# Antibody replacements against a thiamine-binding domain protein

An arginine projected from a loop rich in glycine and proline on the target, a thiamine-binding protein domain-containing protein from Actinomycetota. The helix that followed offered hydrophobic side chains and a glutamate.

Target sequence: MIRVEFTIEPFIEGRPGPHVLAAIAAVESHGLTVEFGPFASEFRADDPTVFSAVSSLISEAYGNGATHVNIHLEKVAS

Starting antibody Fv: VH: QVQLVQSGAEVKKPGASVKVSCKASGYTSTSYILNWMRQAPGQGLEWMGWIFSGFGGTTYADKFQGRVTFTLDTSISTAYMELSRLRSDDTAVYYCAREALIDSFLAILYWGQGTLVTVSS VL: DVVMTQSPLSLPVTLGQPASISCRSSQSLVESDGDTKLHWYLQKPGQSPQLLIYLVSKRASGVPDRFSGSGSGTDFTLKISRVEAEDVGVYYCMQELDGLFTFGQGTKLEIK

The two are predicted to dock like this:
């Protein structure tokens, strides 16, 4: 199981931009739930699902005005 | 297709509160921005504010600050608008409206059917 | 506070003729991303509002090409090249600076 933590620039304080919402929708389209932290969003899944979801996340973020996508991947106990 | 179905018409007395619900159905993301508007009889549209489902972050129009509260129950895909200390000029049709992505731009696109709130003594 | 002023407030039009609606804002609607945050909505009789034009000039899905939007900064125009019976309703401009929204007063279009 992998935990994915991500942020997408530019930051729009107080209100998510189209790049953020498109990226979240891409992750959700893989049957995953995105959880929000103070400065980053996260999700967890098995390895193949994470790889597919991260690919979609990056594609949708840059397709909708992202300038930077920051991703941290951490292997966690299953 | 996102569909927003609002709760039914309400009649309230001055000084009471009203809570209008807005339930989403169809294909929807769980991360969204929902706006609330109202329209007094024979009058124009008036924006009341929005809520973001991610943090529950809110922005209220200055006119309604201190009287309106937006909340969410994500387990049933339902948003609520509560307006307190009602007066007769709060009589209006209240709308929820969801933002959606169009060509990389977020637009207020899907509207509920409206909820008539009548405030009379 | 951004003030949105529409003119005319009542617009009787002969079927098949052009119509033009003006919208003016009290301040520039150009944001740092380069977009001008002005949109148009139509509320047909007995219906909820529907998006017509976004970002000044872009037509929403299903909106006929007889509708066009233009303008810059503070002055905006919605044009209908040939009014049809189905175009009856109230037209609103709406601004969206810093995630805060304001509607114009509305323009009621009627067939005379």
């Amino acid at each position: 199981m992998i935990r994915v933590e991500f942020t997408i620039e530019p930051f729009i304080e107080g209100r998510p931009g189209p790049h953020v919402l498109a990226a979240i929708a891409a992750v959700e389209s893989h049957g995953l739930t995105v959880e929000f932290g103070p400065f980053a969003s996260e999700f967890r899944a098995d390895d193949p699902t994470v790889f597919s979801a991260v690919s979609s996340l990056i594609s949708e973020a840059y397709g909708n005005g992202a300038t930077h996508v920051n991703i941290h991947l951490e292997k966690v106990a299953s | 297709q996102v569909q927003l179905v609002q709760s039914g018409a309400e009649v309230k007395k001055p000084g009471a509160s009203v809570k209008v619900s807005c339930k989403a159905s169809g294909y929807t993301s769980t991360s969204y921005i929902l706006n609330w508007m109202r329209q007094a009889p024979g009058q124009g549209l008036e924006w009341m504010g929005w809520i973001f489902s991610g943090f529950g972050g809110t922005t209220y129009a200055d006119k309604f600050q201190g009287r309106v509260t937006f909340t969410l129950d994500t387990s049933i895909s339902t948003a609520y608008m509560e307006l307190s200390r009602l007066r007769s000029d709060d009589t209006a049709v209240y709308y929820c409206a969801r933002e959606a992505l169009i060509d990389s731009f977020l637009a207020i696109l899907y509207w509920g059917q409206g909820t008539l709130v009548t405030v009379s003594s | 506070d951004v003030v949105m002023t529409q003119s005319p407030l009542s617009l009787p039009v002969t079927l098949g003729q052009p119509a033009s609606i003006s919208c003016r804002s009290s301040q520039s609607l150009v944001e740092s991303d380069g977009d001008t945050k002005l949109h148009w909505y139509l509320q047909k009789p007995g219906q909820s509002p529907q998006l017509l034009i976004y970002l000044v000039s872009k037509r929403a899905s299903g909106v006929p090409d007889r509708f066009s939007g233009s303008g810059s900064g503070t002055d905006f125009t919605l044009k209908i090249s040939r009014v049809e019976a189905e175009d009856v309703g109230v037209y609103y401009c709406m601004q969206e600076l810093d995630g805060l929204f304001t509607f114009g007063q509305g323009t009621k279009l009627e067939i005379k």

Binder residues are marked HC (heavy chain) or LC (light chain), and unmarked residues belong to the target. Numbering runs sequentially along each chain. All structures and binding effects were computed rather than measured. Each mutant was built from and compared with the incumbent, the best design so far.

## 1. HC S31T/L101I

HC Ser31 lay against Ile24, and HC Leu101 against Pro18 and Ala22. The replacements were predicted to improve binding, and the mutant became the incumbent.

HC Thr31 added contact with Phe36 and a hydrogen bond to Glu28, while HC Ile101 added Leu21. LC Phe101 lost its packing against Arg15. The beta-branched side chains probably fitted the helix better, though neither was tested alone.

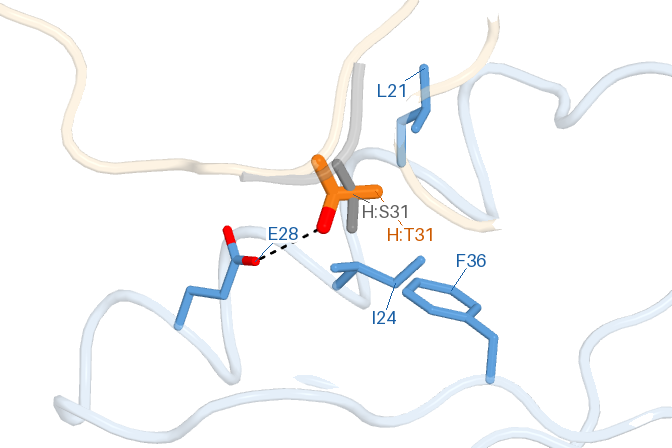
HC S31T near Ile24, Glu28 and Phe36, with the old side chain gray, the new one orange and target residues blue. Here and below, any dashes link polar atoms that lie close in one sampled model; only those that persist from model to model count as bonds in the text.

## 2. HC F52Y/E99W

HC Phe52 touched Pro16 and Phe36, and HC Glu99 formed a salt bridge with Arg15. The modelled interaction got much weaker, so the incumbent stayed.

The mutant could not be placed reliably on the target. Exchanging the arginine's charge partner for a bulky ring was a plausible cause, although the tyrosine hydroxyl may also have interfered.

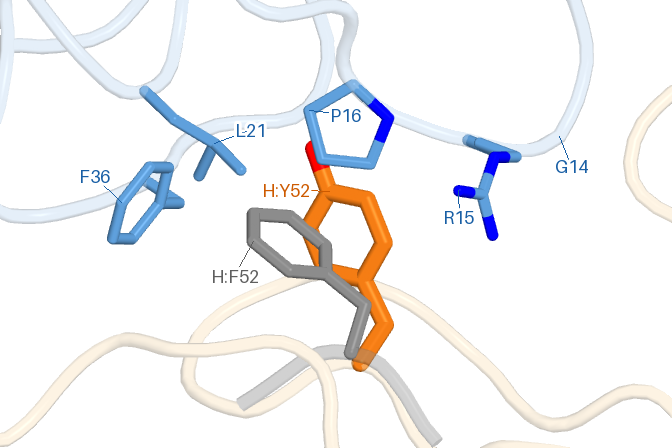
HC F52Y overlaid on the incumbent's pose, near Arg15, Pro16 and Phe36.

## 3. HC S29N/I33L

HC Ser29 hydrogen-bonded to Glu28, while HC Ile33 contacted Arg15, Pro16 and Leu21. This pair was predicted to be helpful and was carried forward.

HC Asn29 only grazed Ala25 and Glu28, and HC Leu33 kept Arg15 and Pro16 but lost Leu21. These reduced contacts did not explain the gain.

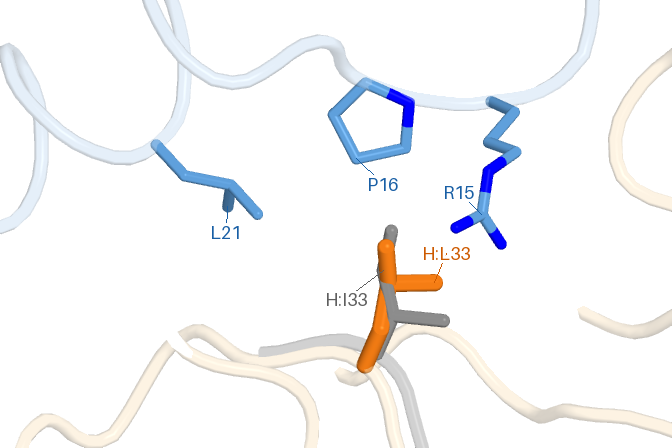
HC I33L beside Arg15, Pro16 and Leu21.

## 4. HC E99Q/S104L

HC Glu99 paired with Arg15, and HC Ser104 hydrogen-bonded to the Gly63 backbone. Predicted binding was severely impaired, and both replacements were dropped.

No dependable pose emerged. Glutamine has roughly glutamate's shape without its charge, and leucine has no hydroxyl, so losing either polar interaction could have mattered.

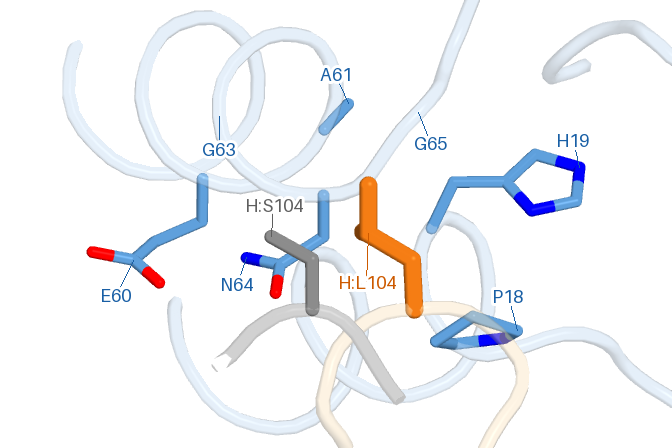
HC S104L overlaid on the incumbent's pose, near Gly63 and Asn64.

## 5. HC N29S/S104G

HC Asn29 brushed Ala25 and Glu28, while HC Ser104 bonded to the Gly63 backbone. The modelled interaction got weaker, leaving the incumbent in place.

HC Ser29 recovered its hydrogen bond to Glu28, but HC Gly104 scarcely reached Pro18 and Asn64. Glycine's missing side chain and greater flexibility may have outweighed the restored bond.

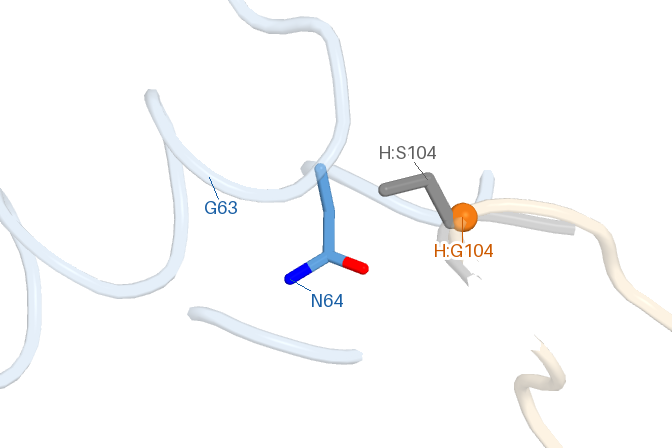
HC S104G beside Gly63 and Asn64.

## 6. HC W50D/F52W

HC Trp50 rested against Arg15, and HC Phe52 against Pro16 and Leu21. The combination was predicted to be very harmful and was discarded.

HC Asp50 made a salt bridge to Arg15, HC Trp52 contacted Arg15, Pro16 and Phe36, and HC Phe55 gained Pro38. However, HC Thr31 lost Ile24 and Phe36. The new charge pair apparently could not make up for removing one aromatic ring and enlarging another.

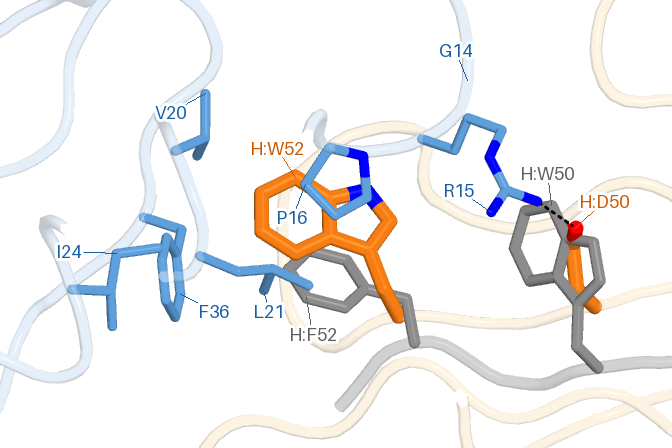
HC W50D/F52W near Arg15, Pro16 and Phe36.

## 7. HC S104A and LC D98Q

HC Ser104 bonded to the Gly63 backbone, whereas LC Asp98 had no consistent target contact. The replacements were predicted to be harmless but brought no clear gain, and neither was kept.

HC Ala104 settled against Asn64, and LC Gln98 remained uninvolved. Packing by a small side chain may have compensated for the hydrogen bond.

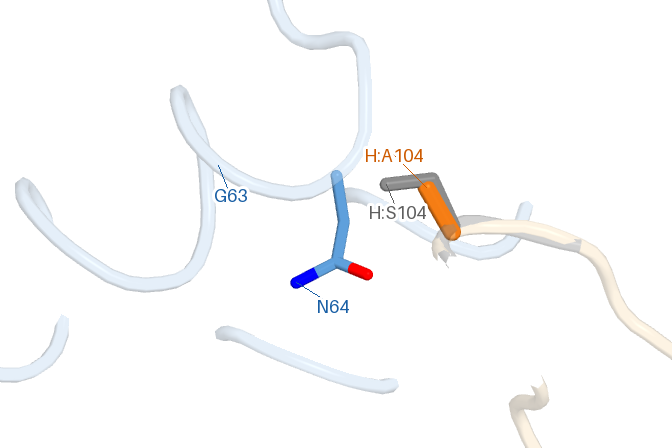
HC S104A beside Gly63 and Asn64.

## 8. HC T30K/F55N

HC Thr30 hydrogen-bonded to Glu28 through both backbone and side chain, and HC Phe55 touched Phe36. The modelled interaction got stronger, making this mutant the incumbent.

HC Lys30 kept the backbone bond, lay along Glu28 and hydrogen-bonded to Thr33. HC Asn55 made no lasting contact, but HC Phe52 traded Leu21 for Phe36 while HC Leu33 picked up Leu21. Lysine's reach, the redistributed packing or both could have accounted for the gain.

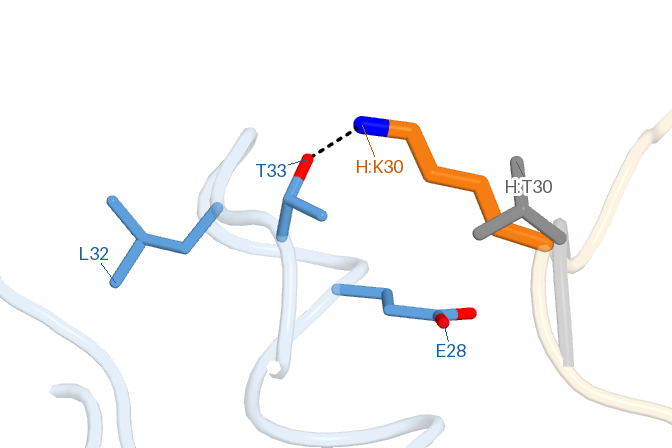
HC T30K near Glu28, Leu32 and Thr33.

## 9. HC S104P/F105L

HC Ser104 now hydrogen-bonded to both the Gly63 backbone and Asn64, while HC Phe105 had no regular partner. The pair was predicted to impair binding and was set aside.

HC Pro104 preserved only the packing against Asn64, and HC Leu105 skimmed Pro18. Proline cannot donate a hydrogen bond and may also have constrained the loop unfavorably.

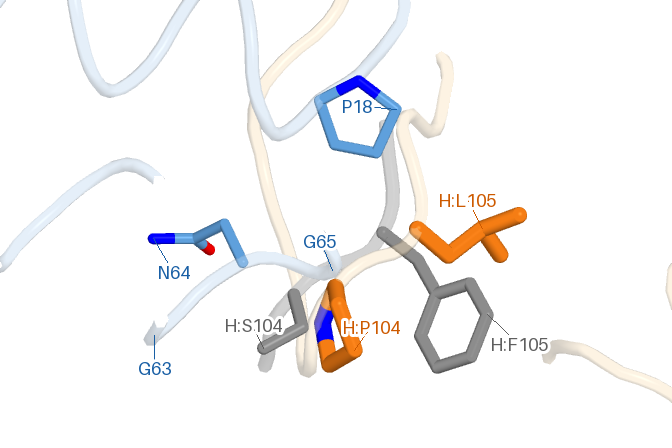
HC S104P/F105L near Pro18, Gly63 and Asn64.

## 10. HC T31W and LC F101Q

HC Thr31 touched Ile24 and Phe36 and hydrogen-bonded to Glu28, while LC Phe101 grazed Arg15. A much weaker modelled interaction ruled this mutant out.

HC Trp31 kept those partners but lost the backbone bond to Glu28. HC Lys30 lost its hold on Glu28 and Thr33, and LC Gln101 made no stable contact, although HC Phe52 gained Leu21. The large indole may have displaced the neighboring lysine.

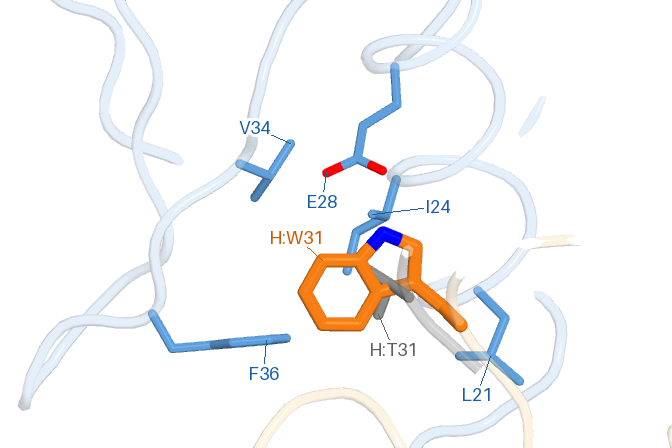
HC T31W near Ile24, Glu28 and Phe36.

## 11. HC F52S/I101W

HC Phe52 contacted Pro16 and Phe36, and HC Ile101 sat against Pro18, Leu21 and Ala22. These replacements were predicted to be highly harmful, and the incumbent stood.

The pose was too uncertain to assign contacts. Serine may have left a hydrophobic gap, while tryptophan may have crowded the helix.

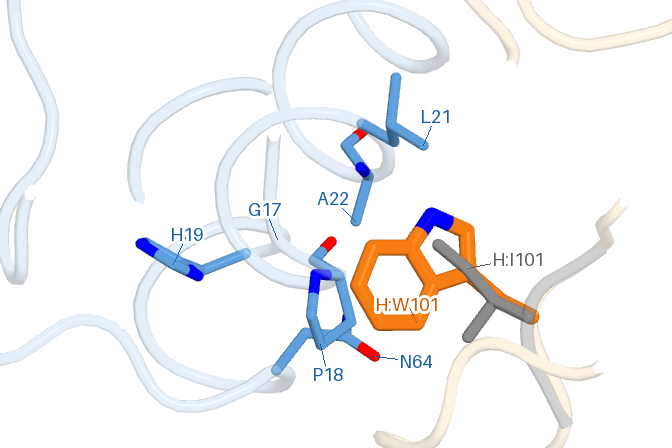
HC I101W overlaid on the incumbent's pose, near Pro18, Leu21 and Ala22.

## 12. HC E99I/I101L

HC Glu99 held the salt bridge to Arg15, and HC Ile101 covered Pro18, Leu21 and Ala22. The modelled interaction weakened sharply, and neither replacement survived.

HC Ile99 hardly met Arg15, and HC Leu101 lost Leu21. Because the starting design had accommodated that leucine, the missing charge seemed the likelier main cause.

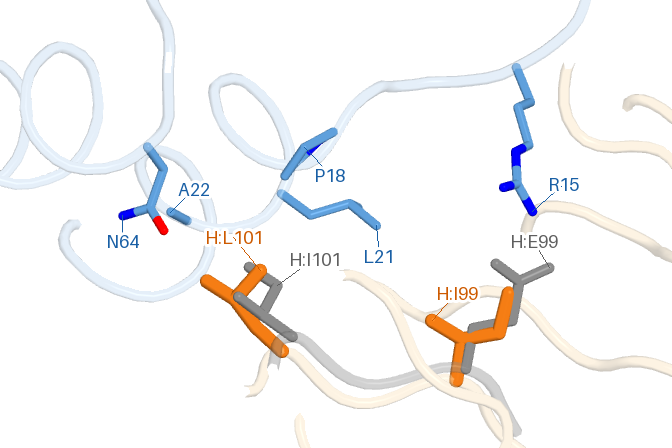
HC E99I/I101L near Arg15, Pro18, Leu21 and Ala22.

## 13. HC L106V and LC F101L

HC Leu106 spanned Gly17, Pro18 and Leu21, while LC Phe101 lightly touched Arg15. The mutant was predicted to impair binding greatly and was rejected.

HC Val106 no longer reached Gly17, and LC Leu101 still only brushed Arg15. HC Leu33 also lost Leu21, and HC Ile101 lost Pro18, suggesting that the smaller side chains loosened the surrounding hydrophobic cluster.

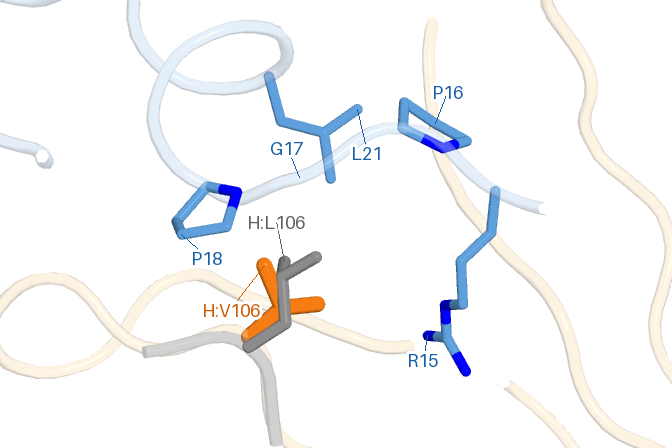
HC L106V beside Gly17, Pro18 and Leu21.

## 14. HC S104I and LC E96R

HC Ser104 bonded to Gly63 and Asn64, and LC Glu96 made marginal contact with Arg15. The modelled interaction got far weaker, so the incumbent remained.

The antibody adopted a different pose, with HC Ile104 just reaching Leu21 and Ala25 and LC Arg96 lacking a steady partner. Repulsion from Arg15 or the isoleucine's bulk could have driven the shift.

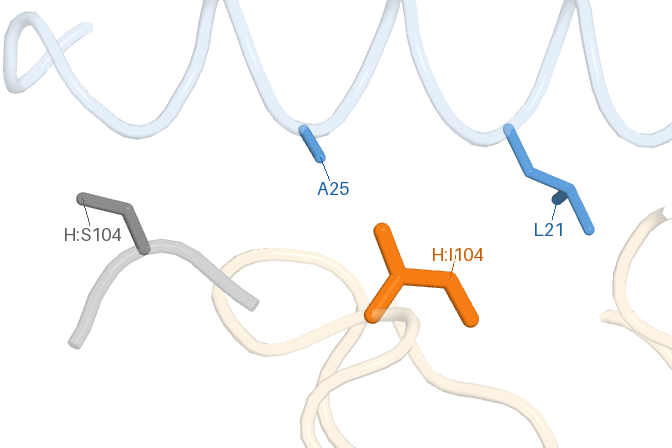
HC S104I near Leu21 and Ala25, with the incumbent overlaid on the mutant's pose.

## 15. HC N29I and LC F101Y

HC Asn29 grazed Ala25 and Glu28, as LC Phe101 did Arg15. The replacements were predicted to be harmful and were not retained.

HC Ile29 made only faint contact with Glu28, while LC Tyr101 gained a hydrogen bond to Arg15. Contact with Leu21 passed from HC Leu33 to HC Phe52. A hydrophobic group beside glutamate may have been unfavorable, but the contacts gave no clear explanation.

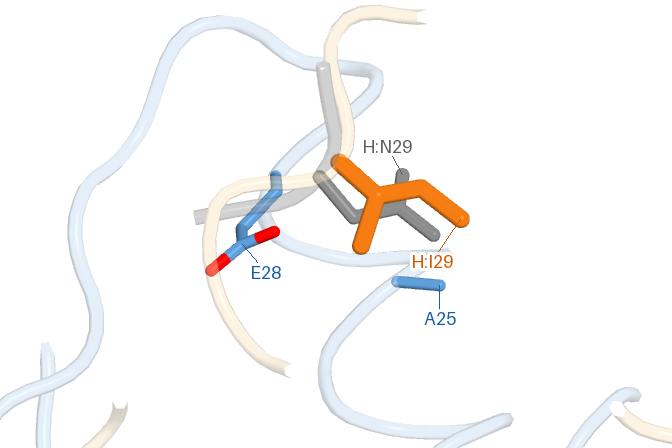
HC N29I beside Ala25 and Glu28.

## The final design and what the predictions favored

Mutant 8 was the best overall. It carried HC S29N/T30K/S31T/I33L/F55N/L101I with an unchanged LC, had a confidently modelled interface, and was predicted to bind far better than the starting antibody.

Final sequence: VH: QVQLVQSGAEVKKPGASVKVSCKASGYTNKTYLLNWMRQAPGQGLEWMGWIFSGNGGTTYADKFQGRVTFTLDTSISTAYMELSRLRSDDTAVYYCAREAIIDSFLAILYWGQGTLVTVSS VL: DVVMTQSPLSLPVTLGQPASISCRSSQSLVESDGDTKLHWYLQKPGQSPQLLIYLVSKRASGVPDRFSGSGSGTDFTLKISRVEAEDVGVYYCMQELDGLFTFGQGTKLEIK

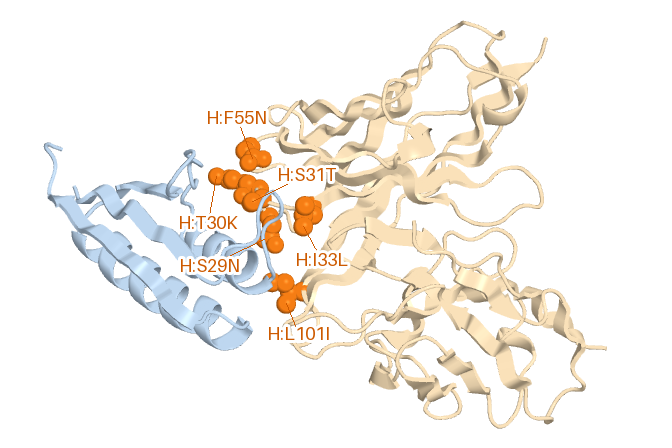
The final complex, with the target pale blue, the binder pale orange and side chains that differ from the start as orange spheres.

Because replacements came in pairs, preferences at single positions remained inferences. Around Arg15, the predictions favored an acidic HC Glu99 and an aromatic HC Trp50. The surface from Pro16 to Ala22, together with Phe36, suited closely fitted hydrophobic groups: HC Leu33, HC Phe52, HC Ile101 and HC Leu106. Near Glu28, the preferred pairing was a compact, hydrogen-bonding HC Thr31 and a long HC Lys30 that reached Thr33. Gly63 and Asn64 suited a small side chain at HC position 104, either serine or alanine.

The predictions argued against removing the charge of HC Glu99, placing a positive charge near Arg15, shortening HC Leu106, or introducing tryptophan at HC positions 31, 52 or 101. Mutants that replaced LC Phe101, or put glycine, proline or a bulky aliphatic residue at HC position 104, also fared worse. Overall, they favored preserving the fitted packing over adding a polar bond at its expense.